The target is a response regulator receiver protein from Burkholderiaceae, possibly just one domain of it.

Target sequence: MTADQSGMPLKCTIWTKRKRVGPCVPRILVVDDYADTADAISMVLALDGFDAQVAYRGNAAVDAVARWQPQVVLLDICMPDMSGLEVAVRLREIESTSETVLIAHSALATEADLARAKGSGFDAFCAKPTDAMKLGPLLRHFTVLVEP

Starting binder sequence: SPIDNKEVVKDLKVIVKQARAKLKEYKANPPSKAVRKAMKKYIEELKKVIVQVYLIAEEENAGGDASELYVKLIALFKELLQAFLDLMEAERND

Computed backbone of the complex, before any changes:
């Protein structure tokens, strides 16, 4: 981890113009094998008016996306068993989940790390530690309300 | 130890549930401007505490020393308590 990637500010790169049309309360899945991290982020998002759920493993994340159909997944890359890169590839291969917005969330943010995440089908990359208070605008960038 | 981040996360889940219930109540029966302002401040302080808990979790996951982050957490809890008391006073005067 480089010192410039371990700071407090939200460091995000957006790669795609993908938008998800969704309900007034967008569904956000937070995926991280460290439960304290996933739970804390999900709590801030809940207070910001999102419907936030968590998954703590890659297989559980793939299952959750398929069943719950979140508009956006904030997805830790460095997980045991199934990495976030593998989760992203699997979601892009499944027709019902292939258009889900995927935001990579990683402590490792070299140019090589970003290239791998982009190549796996992520729409954006946020370096850890992430200021969860700044995630709302990023998530709203990717979500569009459907008029009645 | 006197402060355990996992125990703090557990307590915060309860506090967040209560805060969301209060926000729903306010939407249905809007309170005064003073109460809404106090609630906005309370929610902001609550989010600061939650973010600090996240920072501690990330530091400990990386194997680092979270001692200074715990000191900051205590300071943020004091601010949260004050914001809660201000909210209670605003509701009492409403």
């Amino acid at each position: 981890m480089t010192a410039d990637q371990s700071g407090m500010p939200l460091k995000c790169t957006i790669w795609t113009k993908r938008k998800r049309v969704g309900p007034c309360v967008p569904r956000i899945l937070v995926v991280d094998d460290y439960a304290d991290t996933a739970d804390a982020i999900s709590m801030v998002l809940a207070l910001d008016g999102f419907d936030a759920q968590v998954a703590y493993r890659g297989n559980a994340a793939v299952d959750a996306v398929a069943r719950w159909q979140p508009q956006v997944v904030l997805l830790d890359i460095c997980m045991p068993d199934m990495s976030g890169l593998e989760v992203a590839v699997r979601l892009r291969e499944i027709e019902s989940t292939s258009e889900t917005v995927l935001i990579a969330h990683s402590a490792l943010a070299t140019e090589a790390d970003l290239a791998r995440a982009k190549g796996s089908g992520f729409d954006a990359f946020c370096a850890k530690p992430t200021d969860a208070m700044k995630l709302g605008p990023l998530l709203r960038h990717f979500t569009v309300l459907v008029e009645p | 130890s006197p402060i355990d981040n996992k125990e703090v996360v557990k307590d915060l889940k309860v506090i967040v549930k209560q805060a969301r219930a209060k926000l729903k109540e306010y939407k249905a029966n809007p309170p005064s401007k003073a109460v809404r302002k106090a609630m906005k401040k309370y929610i902001e302080e609550l989010k600061k505490v939650i973010v600090q808990v996240y920072l501690i979790a990330e530091e400990e996951n990386a194997g680092g020393d979270a001692s200074e982050l715990y000191v900051k957490l205590i300071a943020l809890f004091k601010e949260l308590l004050q914001a809660f008391l201000d909210l209670m006073e605003a509701e009492r005067n409403d």

The site spans a helical stretch of the target from D36 to D48, together with nearby residues that include D32, D33, Y34, D76, H105 and K128 to M133. The binder is a 94-residue minibinder that faces it with helices 1 and 2.

The structures are models, and every effect on binding described here is calculated, not measured in an experiment. Each trial makes one or more replacements in the reference, the best design so far, which is initially the starting binder.

## Trial 1: K47N

What does K47N, in binder helix 2, do to binding?

Prediction: K47N is predicted to weaken binding greatly. The lysine lies against target L47 and M133 and forms a salt bridge with target D48. Asparagine is shorter and neutral, so it probably cannot fill either role, although the variant has no reliable pose in which to check this.

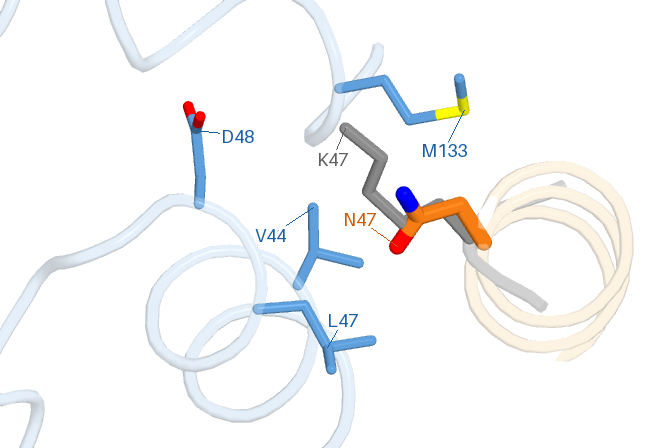
K47N near target V44, L47, D48 and M133, with the old side chain in gray, the new one in orange and target residues in blue. Dashes in these pictures mark polar contacts in a single prediction; the text follows the consensus of the predictions, so the two can differ.

## Trial 2: L55S

How does the binder fare with L55S in helix 2?

Prediction: It underperforms the reference in silico. The leucine only grazes target P129, but serine keeps no stable contact, and binder Y54 loses P129 too. The leucine may help seat its neighbor.

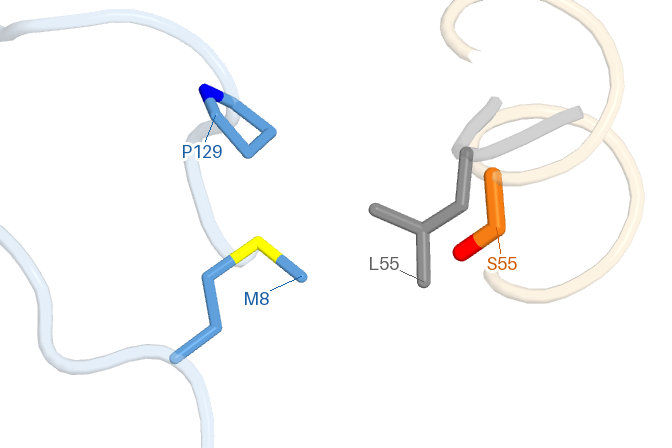
L55S with target M8 and P129.

## Trial 3: A75P

What follows from A75P in binder helix 3?

Prediction: Binding is predicted to strengthen greatly, and this variant becomes the reference. Neither alanine nor proline makes lasting contact with the target, so the contacts do not explain the gain. Proline restricts the backbone and might alter the binder's own shape.

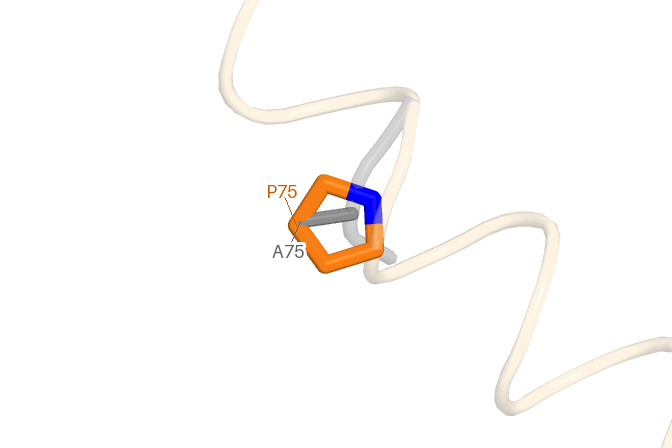
A75P, with no target residue close enough to draw.

## Trial 4: V9L/L46F

What is the effect of V9L/L46F, in binder helices 1 and 2?

Prediction: The pair outperforms the reference in silico and is carried forward. L9 keeps the valine's contact with target D36 and also reaches target A40, while F46 rests on target L47 as the leucine did. Binder V51 gains contact with target A132, and binder Y54 settles against target H105. A snugger fit is plausible, but neither replacement can be credited alone.

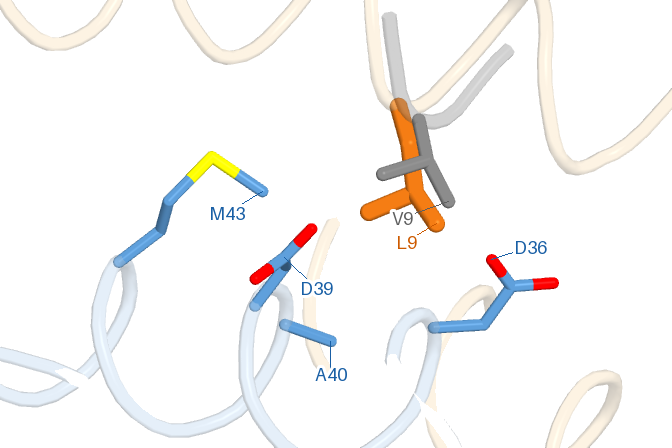
V9L with target D36, D39, A40 and M43.

## Trial 5: L69K

Does L69K in binder helix 3 change binding?

Prediction: L69K is predicted to be harmful. Neither side chain holds a steady contact with the target, yet binder Y54 loses its hydrogen bond and packing with target H105. The effect seems indirect, perhaps because a charge disturbs packing within the binder.

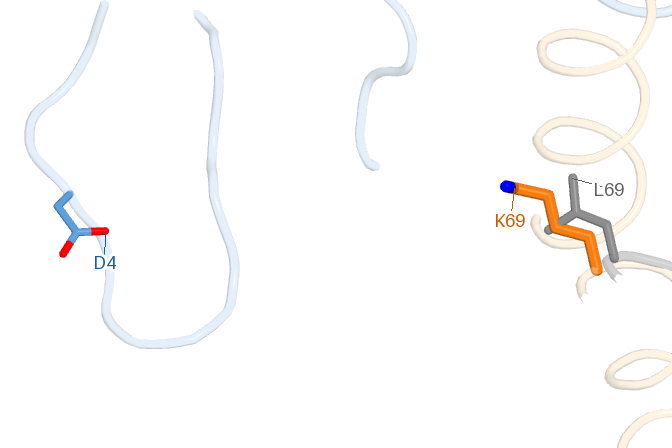
L69K with target D4.

## Trial 6: A57V

How does A57V in helix 2 compare with the reference?

Prediction: It underperforms by a wide margin in silico. Alanine fits against target Y34 and D36, whereas valine retains only D36. The salt bridge from binder K6 to target D36 also disappears, as does the packing of binder Y54 against target H105. The branched side chain likely prevents a close approach.

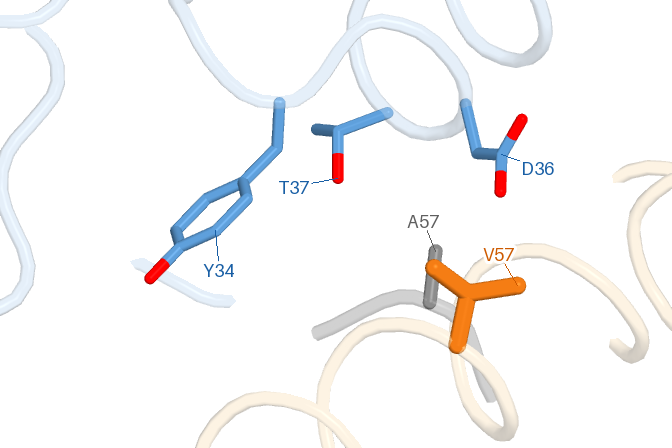
A57V with target Y34, D36 and T37.

## Trial 7: E58D

What happens with E58D in binder helix 2?

Prediction: A large loss of binding is predicted. Despite lying near the like charge of target D32, the glutamate hydrogen-bonds to target T37 and forms a salt bridge with target K128. Aspartate merely brushes target T37 and P129. It has the same charge but, being one carbon shorter, apparently lacks the reach.

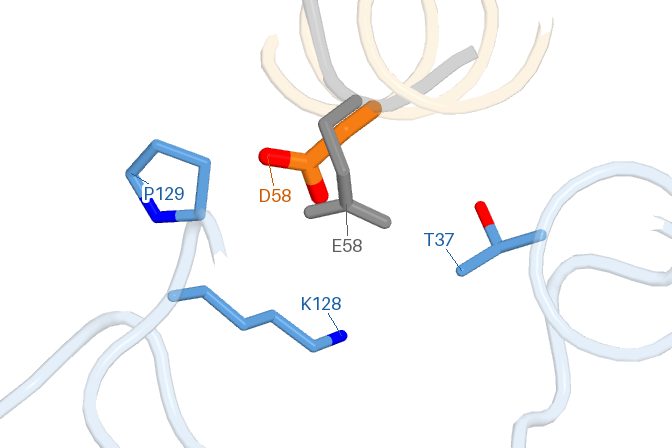
E58D with target T37, K128 and P129.

## Trial 8: I43T/K48R/I50V

What do the helix 2 replacements I43T/K48R/I50V do together?

Prediction: They are predicted to weaken binding sharply. Binder T43 keeps only a faint contact with target L47, while binder R48 meets target M133 more fully than the lysine did. Binder V50 still touches target A40, M43 and V44, but binder Y54 loses target H105. Less nonpolar bulk at positions 43 and 50 may loosen the fit, though the effects cannot be separated.

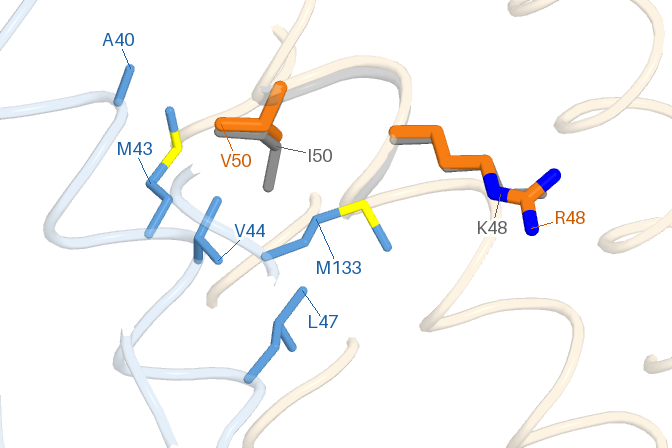
I50V and K48R with target A40, M43, V44, L47 and M133.

## Trial 9: Y54F

How does Y54F in binder helix 2 affect binding?

Prediction: Y54F is predicted to be very harmful. The tyrosine nestles among target T37, I41, H105 and P129, hydrogen-bonding to H105 and to the backbone of target T130. Phenylalanine lacks the hydroxyl for those bonds and lies against target D36, T37 and A40 instead. The hydroxyl seems to hold the ring in its pocket.

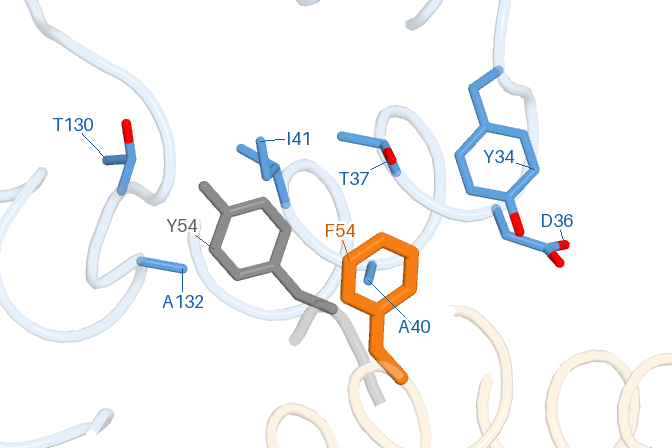
Y54F with target Y34, D36, T37, A40, I41, T130 and A132.

## Trial 10: V51L

What comes of V51L in binder helix 2?

Prediction: The variant heavily underperforms the reference in silico. Valine contacts target A132 and M133, while leucine contacts target D131 and M133. Binder Y54 loses target H105, and binder L55 loses target P129. The longer side chain probably crowds this spot and displaces its neighbors.

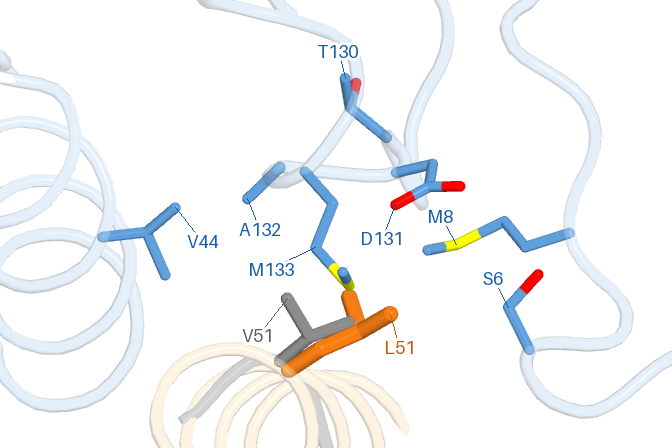
V51L with target residues including V44, T130, D131, A132 and M133.

## Trial 11: L12K/I43Y/N61V

How does the binder respond to L12K/I43Y/N61V, spread over helices 1 and 2?

Prediction: Binding is predicted to weaken greatly. In the reference, binder L12, I43 and N61 touch target M43, L47 and Y34, respectively. A new charge or a bulky ring could upset the nonpolar packing, but the variant's placement is too uncertain to show which replacement is responsible.

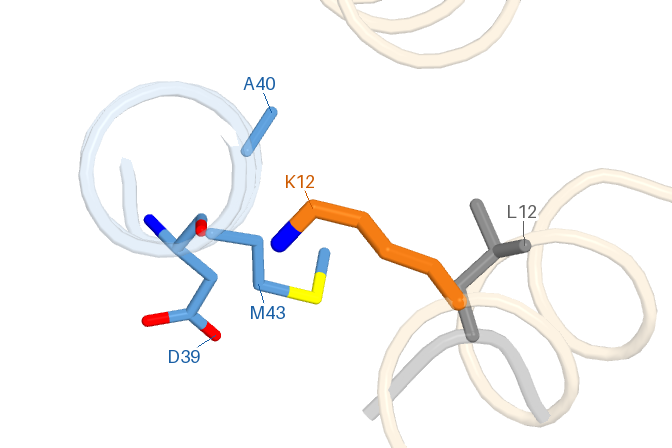
L12K with target D39, A40 and M43, the variant laid onto the reference's pose.

## Trial 12: L9F

What does L9F in binder helix 1 bring?

Prediction: L9F is predicted to be strongly harmful. Phenylalanine keeps the leucine's contacts with target D36 and A40 and adds target M43. However, binder K6 loses its salt bridge to target D36, and binder Y54 its hydrogen bond to target H105. The ring seems to gain local contact at the expense of the overall fit.

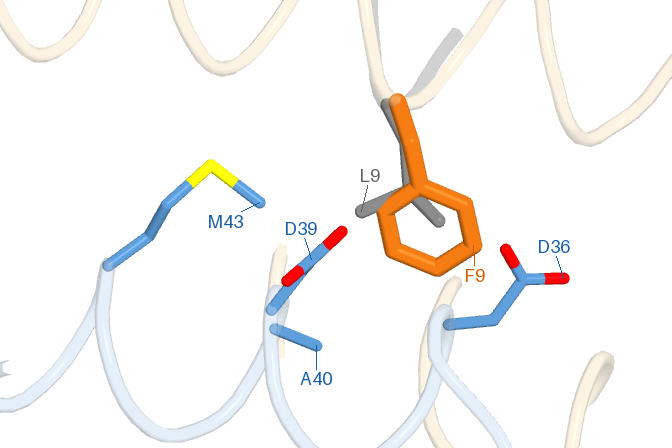
L9F with target D36, D39, A40 and M43.

## Trial 13: E58N

How does E58N in binder helix 2 perform?

Prediction: It underperforms severely in silico. Asparagine only skims target P129, giving up the glutamate's hydrogen bond to target T37 and salt bridge with target K128. Binder Y54 also loses target H105. Together with E58D, this suggests that a short side chain fails here whether charged or neutral.

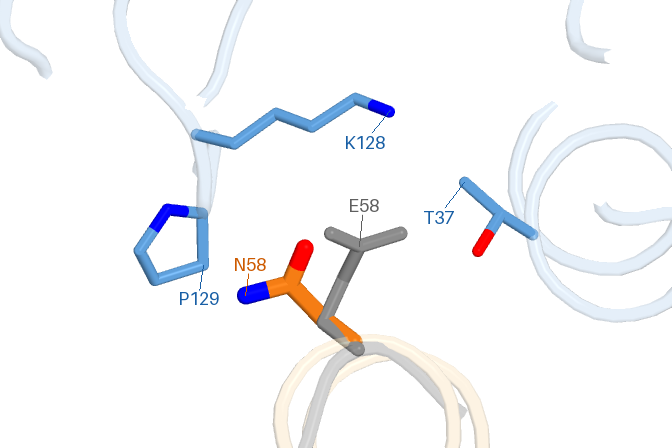
E58N with target T37, K128 and P129.

## Trial 14: K6P/L69T

What is the result of K6P/L69T, in binder helices 1 and 3?

Prediction: The pair is predicted to weaken binding substantially. Proline replaces the lysine's salt bridge to target D36 with a glancing contact, while position 69 remains without a stable target partner. The lost bridge is a plausible cause, but L69K shows that position 69 can matter too.

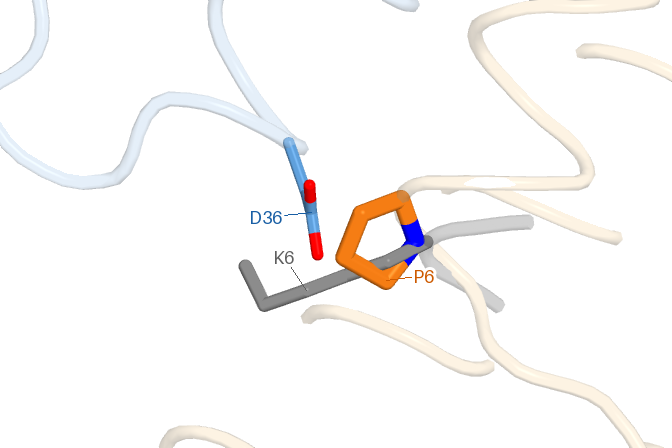
K6P with target D36.

## Trial 15: Y54K

Where does Y54K in helix 2 leave the binder?

Prediction: It underperforms the reference in silico. The binder adopts a different pose, in which the lysine has no steady partner and the tyrosine's bonds to target H105 and T130 are gone. A flexible, charged chain seems a poor substitute for the ring and its hydroxyl. Given the new pose, the smaller loss than with Y54F need not mean that lysine suits the pocket better.

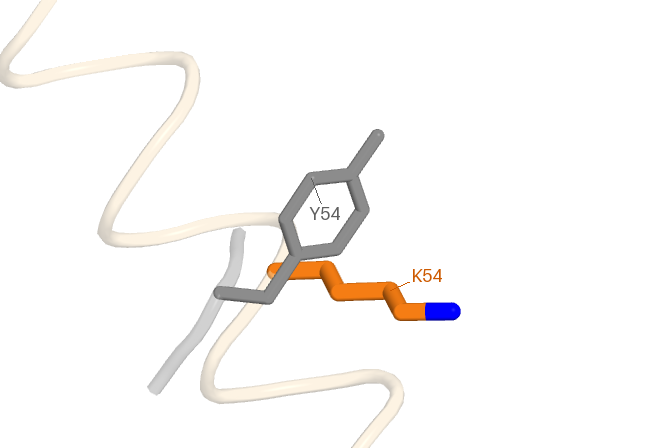
Y54K, with the old binder laid onto the new pose and no target residue close enough to draw.

## Trial 16: R20I/E44L/A57L

What does R20I/E44L/A57L, in binder helices 1 and 2, do to binding?

Prediction: The combination is predicted to be harmful. Binder position 20 still contacts target A46, and binder position 44 still grazes target M133. Binder L57 keeps target D36 but loses Y34, and the bridge from binder K6 to target D36 breaks. This echoes A57V and suggests crowding at position 57, although this trial does not isolate it.

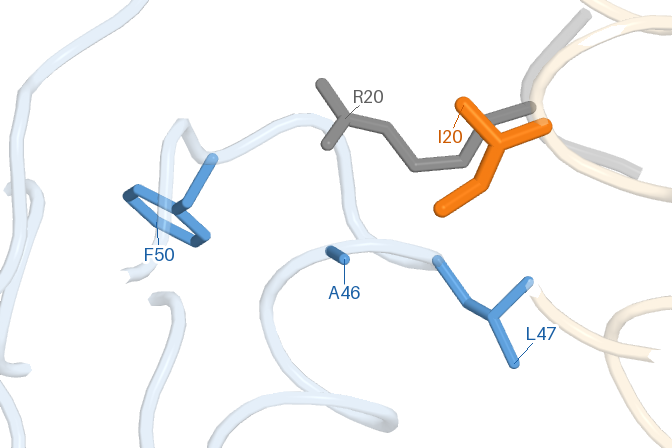
R20I with target A46, L47 and F50.

## Trial 17: N61R

What is the effect of N61R in binder helix 2?

Prediction: N61R is predicted to strengthen binding, and the variant becomes the reference. Arginine preserves the asparagine's contact with target Y34 and adds salt bridges to target D32 and D76. Its long, positive side chain suits this acidic cluster, apparently enough to outweigh the like charge of nearby target K128.

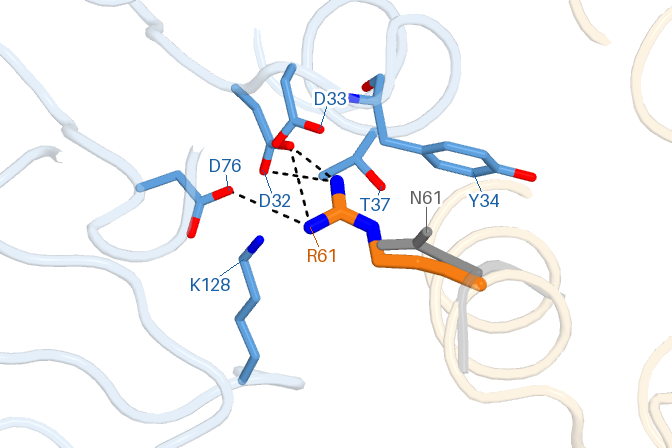
N61R with target D32, D33, Y34, T37, D76 and K128.

## Trial 18: E44M/F46L/V51A

How does the binder fare with E44M/F46L/V51A in helix 2?

Prediction: It outperforms the reference in silico, and all three replacements are kept. Binder M44 touches target M133 as lightly as the glutamate did, and binder L46, the starting residue, still meets target L47. Binder A51 gives up target A132 but keeps M133, while binder R61 gains a salt bridge to target D33. Less bulk may let the helix settle, consistent with V51L, but the credit cannot be divided.

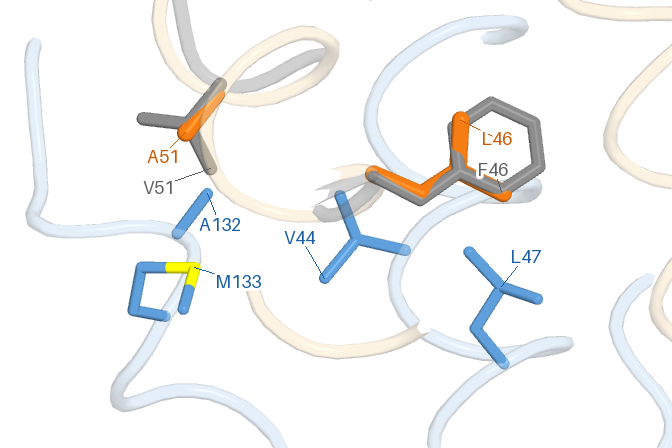
V51A and F46L with target V44, L47, A132 and M133.

## The best design

The design from trial 18 is the best overall. It carries V9L/E44M/V51A/N61R/A75P relative to the start, far outperforms the starting binder in silico, and has a confidently modelled interface.

Final binder sequence: SPIDNKEVLKDLKVIVKQARAKLKEYKANPPSKAVRKAMKKYIMELKKVIAQVYLIAEEERAGGDASELYVKLIPLFKELLQAFLDLMEAERND

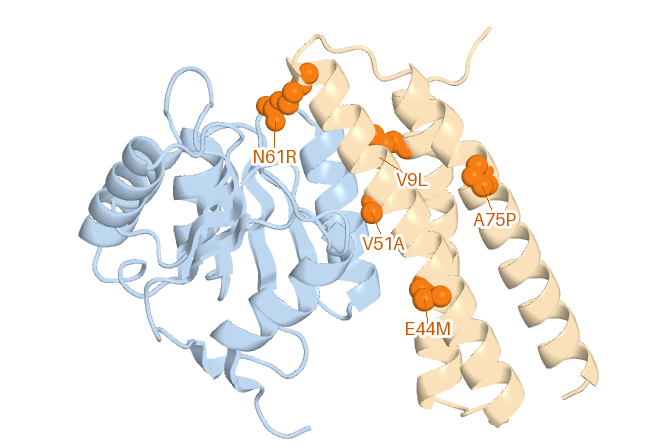
The whole final complex, with the target in pale blue, the binder in pale orange and the side chains that differ from the start as orange spheres.

## What this target wants

The predictions favor a binder anchored by precise polar contacts from helix 2. Position 54 calls for tyrosine, bonded to target H105 and the T130 backbone, and position 58 for glutamate, long enough to reach target T37 and K128. Positive side chains suit the target's acidic residues: binder R61 pairs with D32, D33 and D76, and binder K47 with D48. Binder K6 and K13 likewise pair with target D36 and D39, though neither is tested alone.

The models also favor nonpolar side chains of moderate size. Binder L9, L12, V16, I43, L46 and I50 cover the target helix around A40, M43, V44 and L47, while binder L55 meets target P129. Small residues suit the close approaches, with alanine at binder position 57 and alanine or valine at 51. Away from the interface, proline at 75 and leucine at 69 are preferred, for reasons the contacts leave open.

The predictions argue against extra bulk at binder positions 51 and 57, an aromatic ring at 9, shorter side chains at 47, 55 and 58, and removal of the hydroxyl at 54. A new contact is not enough on its own, especially when it comes with Y54 losing its hold on target H105.